# Editing a helical minibinder against translation initiation factor IF-1

A tyrosine on a surface loop is the most distinctive residue of this site on IF-1, a small translation initiation factor, here from Actinomycetes. Near it lie a proline, a leucine and strands bearing further nonpolar side chains.

Target sequence: MAKEGAIEVEGRIIEPLPNAMFRVELDNGHKVLAHISGKMRQHYIRILPEDRVVVELSPYDLTRGRIVYRYK

Starting binder, 91 residues: DEEEEEEKQRVIREIDVIIRRLSEYMSKENRQILEEIKSLVKEGKLSEEILEEIKEFLREIIKGILQGKFDEEKMNRRLKKVLEKILRDAQ

Co-folded model of the target and the binder:
Amino acid sequence: MAKEGAIEVEGRIIEPLPNAMFRVELDNGHKVLAHISGKMRQHYIRILPEDRVVVELSPYDLTRGRIVYRYK
Amino acid sequence: DEEEEEEKQRVIREIDVIIRRLSEYMSKENRQILEEIKSLVKEGKLSEEILEEIKEFLREIIKGILQGKFDEEKMNRRLKKVLEKILRDAQ
């Protein structure tokens, strides 16, 4: 639920980055840095370039987020 | 009171983030409306209910911009709606 300070938006994975981060391009072209969620890590979800994902952002910092879902 | 002031500061902070990070996706007119909303929130006596409603509109604006789903006319209508509500509440 996004109303408690989080905003969920869709994007695509551009590239992996150091320290288990990923560059994600959101649907309007805005780029963010994101890590995978602990839940996705627990389920061994692999993230590859061009994957479609949902990123959770704080309305107080739109430059960094958390990947919470990967479309198949 | 302190709770009302904290809610004002959260709204002001969200507006500041939009201006700082998303203004390149907004027309000059829409940026000016957002600045006016910020000024009125800082000056006005607004109910907690209206402040929460403004926060929800701001998050819808952020999401719409980032998902590429707003044209300028739709954003203008949404911003003017928020401004109108503030003006009615602030008296």
């Amino acid at each position: 639920m996004a109303k408690e300070g989080a905003i969920e938006v869709e994007g695509r994975i551009i590239e992996p980055l150091p320290n288990a981060m990923f560059r994600v391009e959101l649907d309007n072209g805005h780029k963010v840095l994101a890590h995978i969620s602990g839940k996705m890590r627990q389920h061994y979800i692999r993230i590859l370039p061009e994957d479609r994902v949902v990123v959770e952002l704080s309305p107080y910092d739109l430059t960094r987020g958390r990947i919470v879902y990967r479309y198949k | 009171d302190e709770e009302e002031e904290e809610e004002k500061q959260r709204v002001i902070r969200e507006i500041d983030v939009i201006i700082r990070r998303l203004s390149e996706y907004m027309s000059k007119e829409n940026r000016q409306i957002l600045e006016e909303i910020k000024s009125l929130v800082k000056e006005g006596k607004l109910s907690e209910e209206i402040l929460e409603e403004i926060k929800e509109f701001l998050r819808e604006i952020i999401k719409g911009i980032l998902q590429g789903k707003f044209d300028e006319e739709k954003m203008n209508r949404r911003l003017k709606k928020v401004l109108e509500k503030i003006l009615r509440d602030a008296q």

All structures and effects on binding described here were computed, and none was tested in an experiment.

Initially, binder helix 1 lay along the target loop containing Pro59, Tyr60, Leu62 and Thr63, while helix 3 reached the target's Ile7, Val9, Leu26 and Asn28. Each step edited the working design, the best binder up to that point. Edited residues always belong to the binder, and the partners they touch to the target.

## Step 1

Arg10 went to Met, Glu14 to Val, Arg59 to Met and Ile62 to Trp. On helix 1, Arg10 had grazed Tyr60, and Glu14 had touched Pro59 and hydrogen-bonded to Tyr60. On helix 3, Arg59 had met Gly5 and Ile7, and Ile62 had met Ile7 and Leu62.

Predicted binding was far weaker, with no reliable placement on the target. The bulky tryptophan may have crowded the interface, although no edit was isolated.

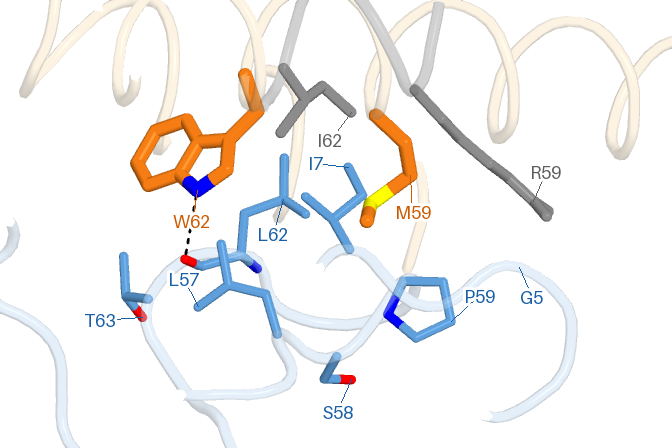
Ile62 to Trp and Arg59 to Met near target Gly5, Ile7 and Leu62, with old side chains gray, new ones orange and target residues blue. Only one of the repeated predictions is pictured each time, with dashes for its possible hydrogen bonds; the description keeps to bonds found in a majority of the models.

## Step 2

The edits were Arg13 to Leu, Leu22 to Ile, Arg59 to Ala and Lys63 to Glu. Arg13 had rested against Tyr60, Leu22 against Leu62, and both Arg59 and Lys63 against Ile7.

This variant was predicted to bind much worse, and its position was unresolved. Arginine and lysine can pack through their long carbon stems, so shortening them possibly uncovered nonpolar target surface.

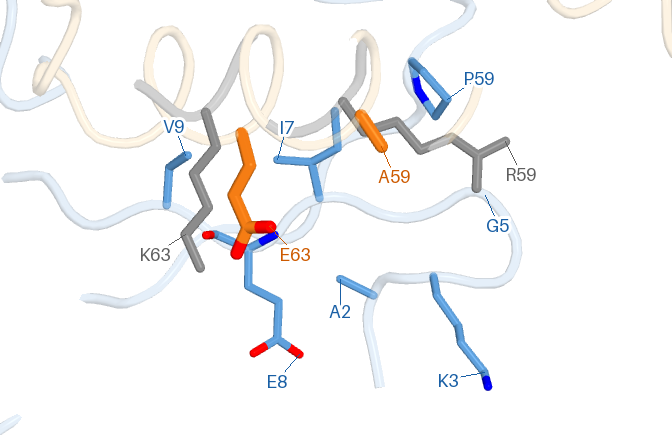
Arg59 to Ala and Lys63 to Glu, overlaid on the working pose near target Gly5 and Ile7.

## Step 3

Arg21, which touched Thr63, became Leu. Along helix 3, Arg59 went to Gln, Lys63 to Ala and Gln67 to Met, at positions facing Gly5, Ile7 and Val9.

The design underperformed badly in silico and found no convincing pose. Two side chains covering Ile7 had again been shortened together, a plausible cause.

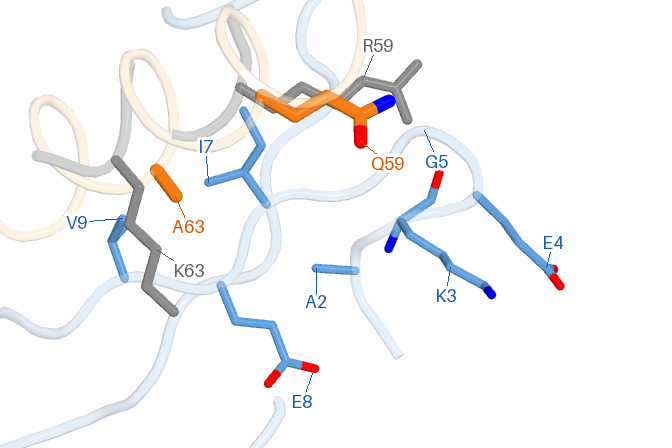
Arg59 to Gln and Lys63 to Ala, overlaid on the working pose near target Ile7 and Val9.

## Step 4

Arg13 to Met and Lys63 to Arg altered the partners of Tyr60 and Ile7. The third edit, Leu66 to Val, replaced a residue that packed against Val9, Leu26 and His30 and made backbone hydrogen bonds with Asp27 and Asn28.

By the model, binding became far less likely. No dependable contacts emerged. Valine may have been too short to fill leucine's place.

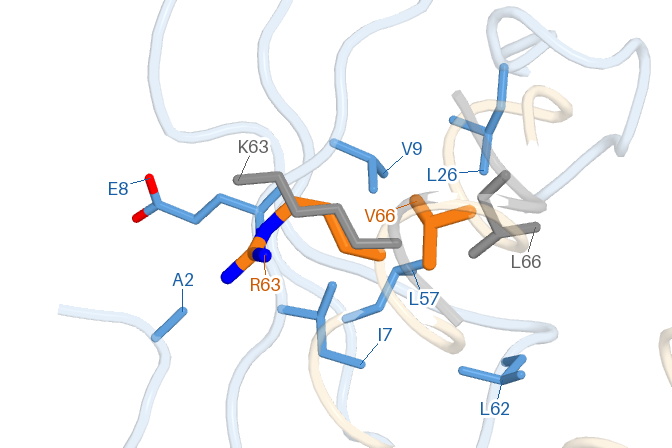
Leu66 to Val and Lys63 to Arg, overlaid on the working pose near target Ile7, Val9 and Leu26.

## Step 5

Glu14, beside Pro59 and Tyr60, went to Leu. Arg59, over Gly5 and Ile7, went to Lys, and Ile65, whose backbone hydrogen-bonded to Asn28, went to Val.

Predicted binding was about the same, so the working design stayed. Leu14 kept both partners without the hydrogen bond, suggesting that bond was dispensable. Val65 preserved the backbone bond, Lys59 traded Ile7 for Pro59, and the binder's Arg21 lost touch with Thr63.

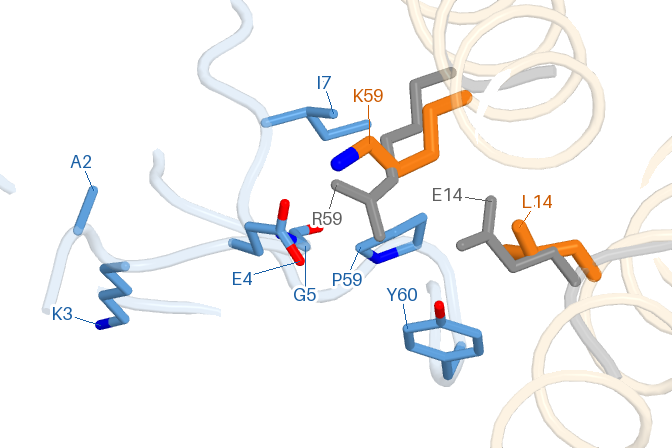
Arg59 to Lys and Glu14 to Leu near target Gly5, Pro59 and Tyr60.

## Step 6

Tyr25, a loop residue against Asn28, went to Phe. Ile62 to His and Leu66 to Phe changed the residues facing Ile7 and Leu62, and Val9, Leu26 and His30, respectively.

Predicted binding fell sharply, leaving no trustworthy complex. Flat, rigid rings perhaps fitted poorly where branched aliphatic chains had sat.

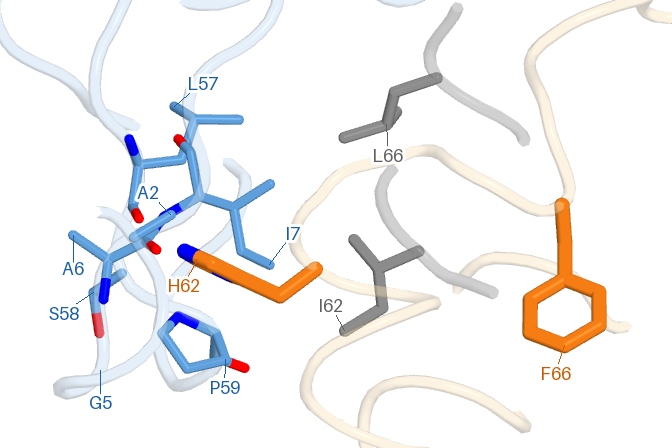
Leu66 to Phe and Ile62 to His, overlaid on the working pose near target Ile7, Leu57 and Pro59.

## Step 7

Val17 went to Asp, Ile65 to Gln and Gly68 to Thr. Val17 had lain against Tyr60 and Leu62, Ile65 had bonded to Asn28 through its backbone, and Gly68 had brushed Asn28.

The variant was predicted to bind far worse and could not be placed reliably. Burying aspartate's charge against nonpolar side chains was probably costly, and losing glycine may have strained the binder's loop.

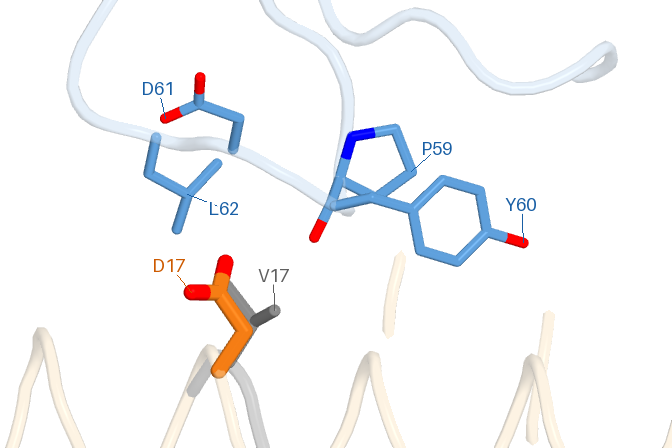
Val17 to Asp, overlaid on the working pose near target Tyr60 and Leu62.

## Step 8

Glu14 to Asp shortened a partner of Pro59 and Tyr60. Ile65 to Ala and Leu66 to Ile changed the helix end that met Asn28, Val9 and Leu26.

In silico, the result underperformed by a wide margin, with no settled pose. Isoleucine matches leucine in size but branches nearer the backbone, so shape may have mattered, as may aspartate's shorter reach.

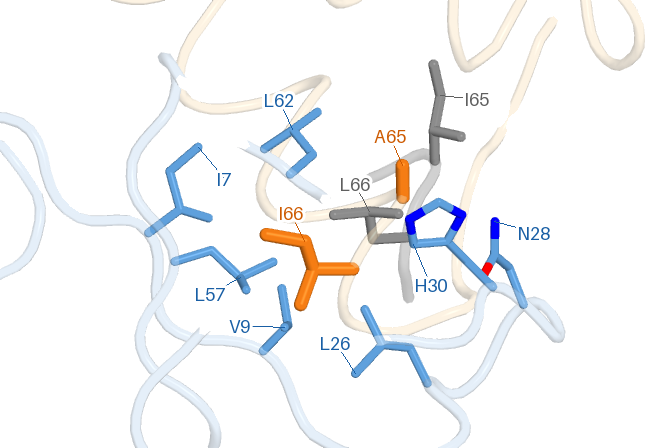
Leu66 to Ile and Ile65 to Ala, overlaid on the working pose near target Val9, Leu26 and Asn28.

## Step 9

Glu4 went to Val, Arg10 to Gln, Arg21 to Asn and Arg59 to His. Glu4 had no steady partner, while the arginines had met Tyr60 (faintly), Thr63, and Gly5 and Ile7, in that order.

The model showed essentially no change, and the edits were not kept. Gln10 packed against Tyr60, Asn21 shifted to Leu62, and His59 added Pro59 to its partners. These positions apparently could pack without arginine.

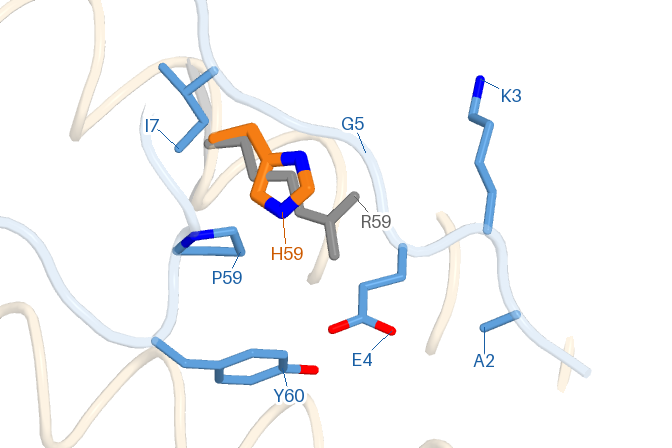
Arg59 to His near target Gly5, Ile7 and Pro59.

## Step 10

The edits were Val17 to Ile, Ile62 to Val, Lys63 to Leu and Gln67 to Tyr. Val17 had touched Tyr60 and Leu62, Ile62 and Lys63 had shared Ile7, and Gln67 had met Val9.

This design was much less likely to bind, by the model, and its placement was uncertain. Extra bulk at 17 or lost packing at 62 could have been responsible.

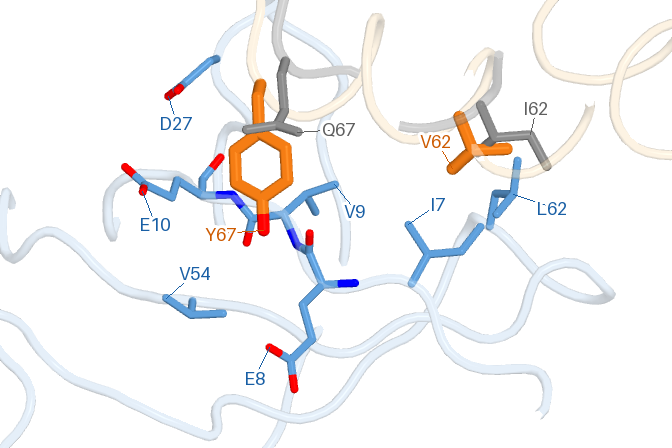
Gln67 to Tyr and Ile62 to Val, overlaid on the working pose near target Ile7, Val9 and Leu62.

## Step 11

Arg10 to Gln and Glu14 to Met changed two neighbors of Tyr60, and Arg59 to Ser replaced the side chain over Gly5 and Ile7.

Predicted binding was much weaker, and no credible pose formed. Gln10 had been tolerated in step 9, so suspicion fell on the other edits or their combination. Serine was perhaps too short to cover Ile7.

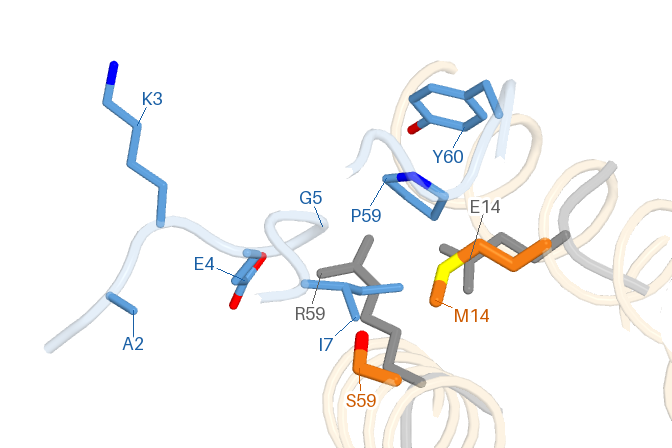
Arg59 to Ser and Glu14 to Met near target Ile7, Pro59 and Tyr60.

## Step 12

Glu14 went to Met, Arg21 to Val and Glu56 to Asp. Glu14 had met Pro59 and Tyr60, Arg21 had met Thr63, and Glu56 had no lasting contact.

The variant outperformed in silico and became the working design. Met14 packed against Pro59 and Tyr60 without a hydrogen bond, Val21 kept Thr63, and Asp56 stayed clear. Nonpolar side chains plausibly suited this loop better than charged ones, though the credit could not be divided. Met14's presence here made Ser59 the likelier problem in step 11.

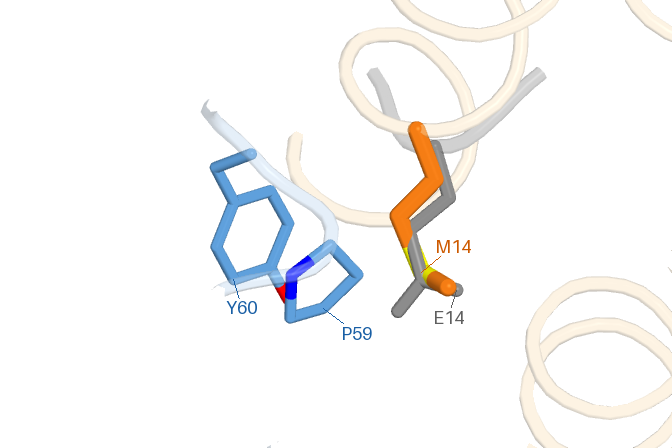
Glu14 to Met beside target Pro59 and Tyr60.

## Step 13

Arg13, against Tyr60, went to Thr, as did Val21, against Thr63. Leu66, among Val9, Leu26 and His30, went to His.

The model predicted far worse binding and gave no dependable arrangement. A polar ring probably suited the largely nonpolar patch poorly, and threonine lacked arginine's reach.

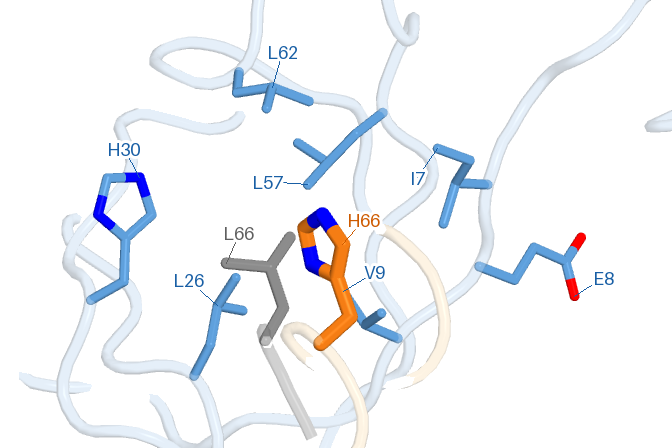
Leu66 to His, overlaid on the working pose near target Val9, Leu26 and His30.

## Step 14

Arg13 went to Gly, Tyr25 to Asn and Leu66 to Tyr. Arg13 had touched Tyr60, Tyr25 now reached both Asn28 and His30, and Leu66 still met Val9, Leu26 and His30.

Predicted binding dropped steeply, with no firm pose. Glycine may have loosened helix 1, and tyrosine may have overfilled leucine's place.

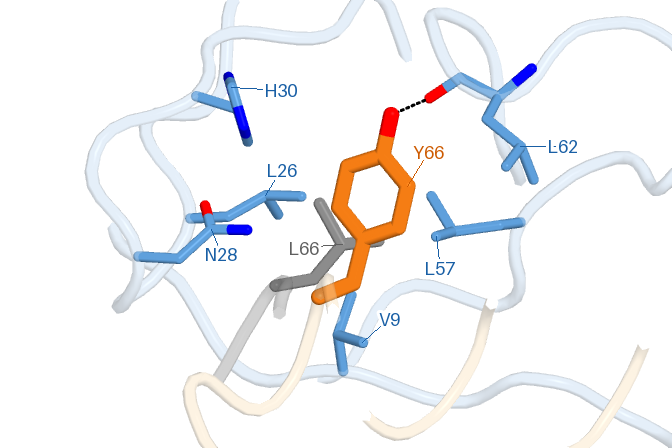
Leu66 to Tyr near target Val9, Leu26 and His30.

## Step 15

Arg10 went to Phe, Ile62 to Tyr, Leu66 to Arg and Gly68 to Trp. Arg10 now packed against Tyr60, and Ile62 against Ile7, Pro59 and Leu62. Leu66 occupied its usual patch, and Gly68 skimmed Asn28.

Binding was far less likely by the model, which could not position the binder confidently. Added bulk and a charge facing Val9 and Leu26 were both plausible causes.

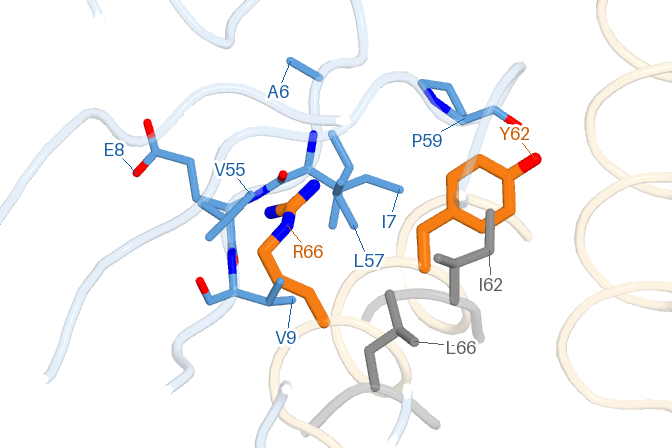
Leu66 to Arg and Ile62 to Tyr, overlaid on the working pose near target Ile7, Val9 and Pro59.

## Step 16

Val17, against Tyr60 and Leu62, went to Ala, and Gln67, against Val9, went to Ser. Lys55 to Gln and Arg78 to Lys changed residues without steady partners.

This variant was predicted to bind better and became the working design. Ala17 retained both partners, Ser67 left Val9 and grazed Asp27 and Asn28, Gln55 brushed Tyr60, and Lys78 remained away. Alanine may have let helix 1 sit closer, consistent with the losses involving Asp17 and Ile17, but the contacts did not clearly explain the gain.

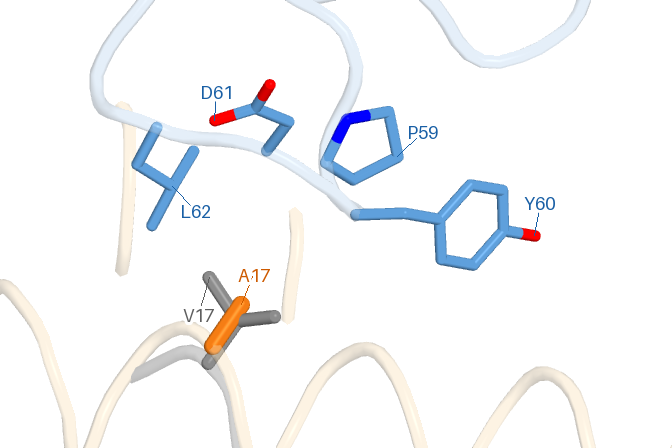
Val17 to Ala beside target Tyr60 and Leu62.

## Step 17

Arg10 to Ala and Arg13 to Phe changed partners of Tyr60, and Leu22 to Gln a partner of Leu62. Leu66, still against Val9, Leu26 and His30, went to Ala.

The design underperformed heavily in silico, without a reliable pose. Alanine likely left a gap at 66, while glutamine brought a polar group to a nonpolar contact.

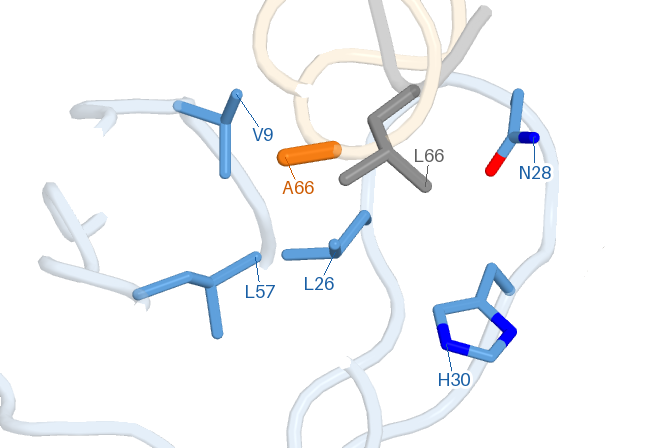
Leu66 to Ala, overlaid on the working pose near target Val9, Leu26 and His30.

## Step 18

Arg10, against Tyr60, went to Phe. Arg59 to Gly and Lys63 to Arg changed two residues covering Ile7, the first also touching Gly5.

Predicted binding was weaker, and the working design stayed. Phe10 met Met1, Pro59 and Tyr60, and Arg63 kept Ile7, but Gly59 scarcely reached it. The binder's Met14 lost Tyr60 and its Ile62 lost Pro59, suggesting that phenylalanine's new contacts came at the expense of existing packing.

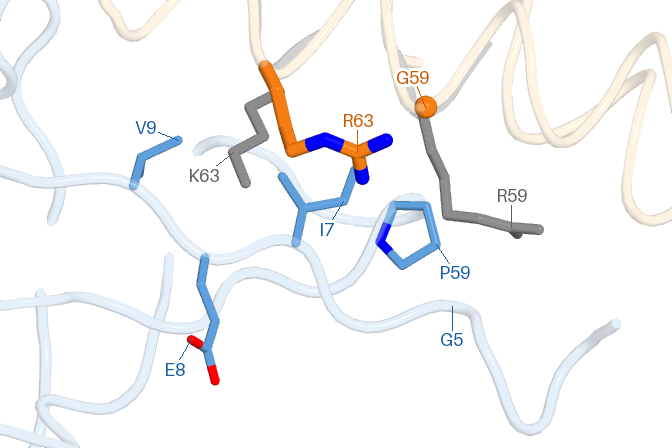
Lys63 to Arg and Arg59 to Gly near target Gly5, Ile7 and Pro59.

## The final design

The best design came from step 16 and included the edits of step 12. It was predicted to bind far better than the starting binder, with a confidently modeled interface.

Final sequence: DEEEEEEKQRVIRMIDAIIRVLSEYMSKENRQILEEIKSLVKEGKLSEEILEEIQDFLREIIKGILSGKFDEEKMNRKLKKVLEKILRDAQ

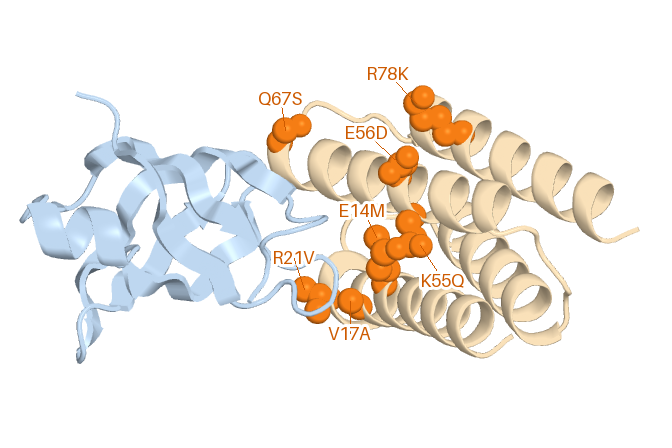
The final complex, with the target pale blue, the binder pale orange and side chains that differ from the start as orange spheres.

## What the target wants

The predictions favored close, largely nonpolar packing in two areas, though edits always came in groups and single-position preferences remained inferences.

Along the target's Pro59 to Thr63 loop, they favored binder Met14, a small Ala17 and nonpolar Val21 and Leu22, with Arg10 and Arg13 against Tyr60. Every variant replacing Arg13 fared far worse in silico, whereas position 10 tolerated glutamine.

Across the target's strands, they favored binder Ile62 against Ile7, Pro59 and Leu62, and Leu66 against Val9, Leu26 and His30. The backbone of binder residues 65 and 66 bonded to Asn28, with the binder's Tyr25 alongside. Lys63 was best retained, and position 59 accepted arginine, lysine or histidine.

The predictions argued against any tested replacement at binder positions 62 or 66, charge or extra bulk at 17, and very short side chains at 59.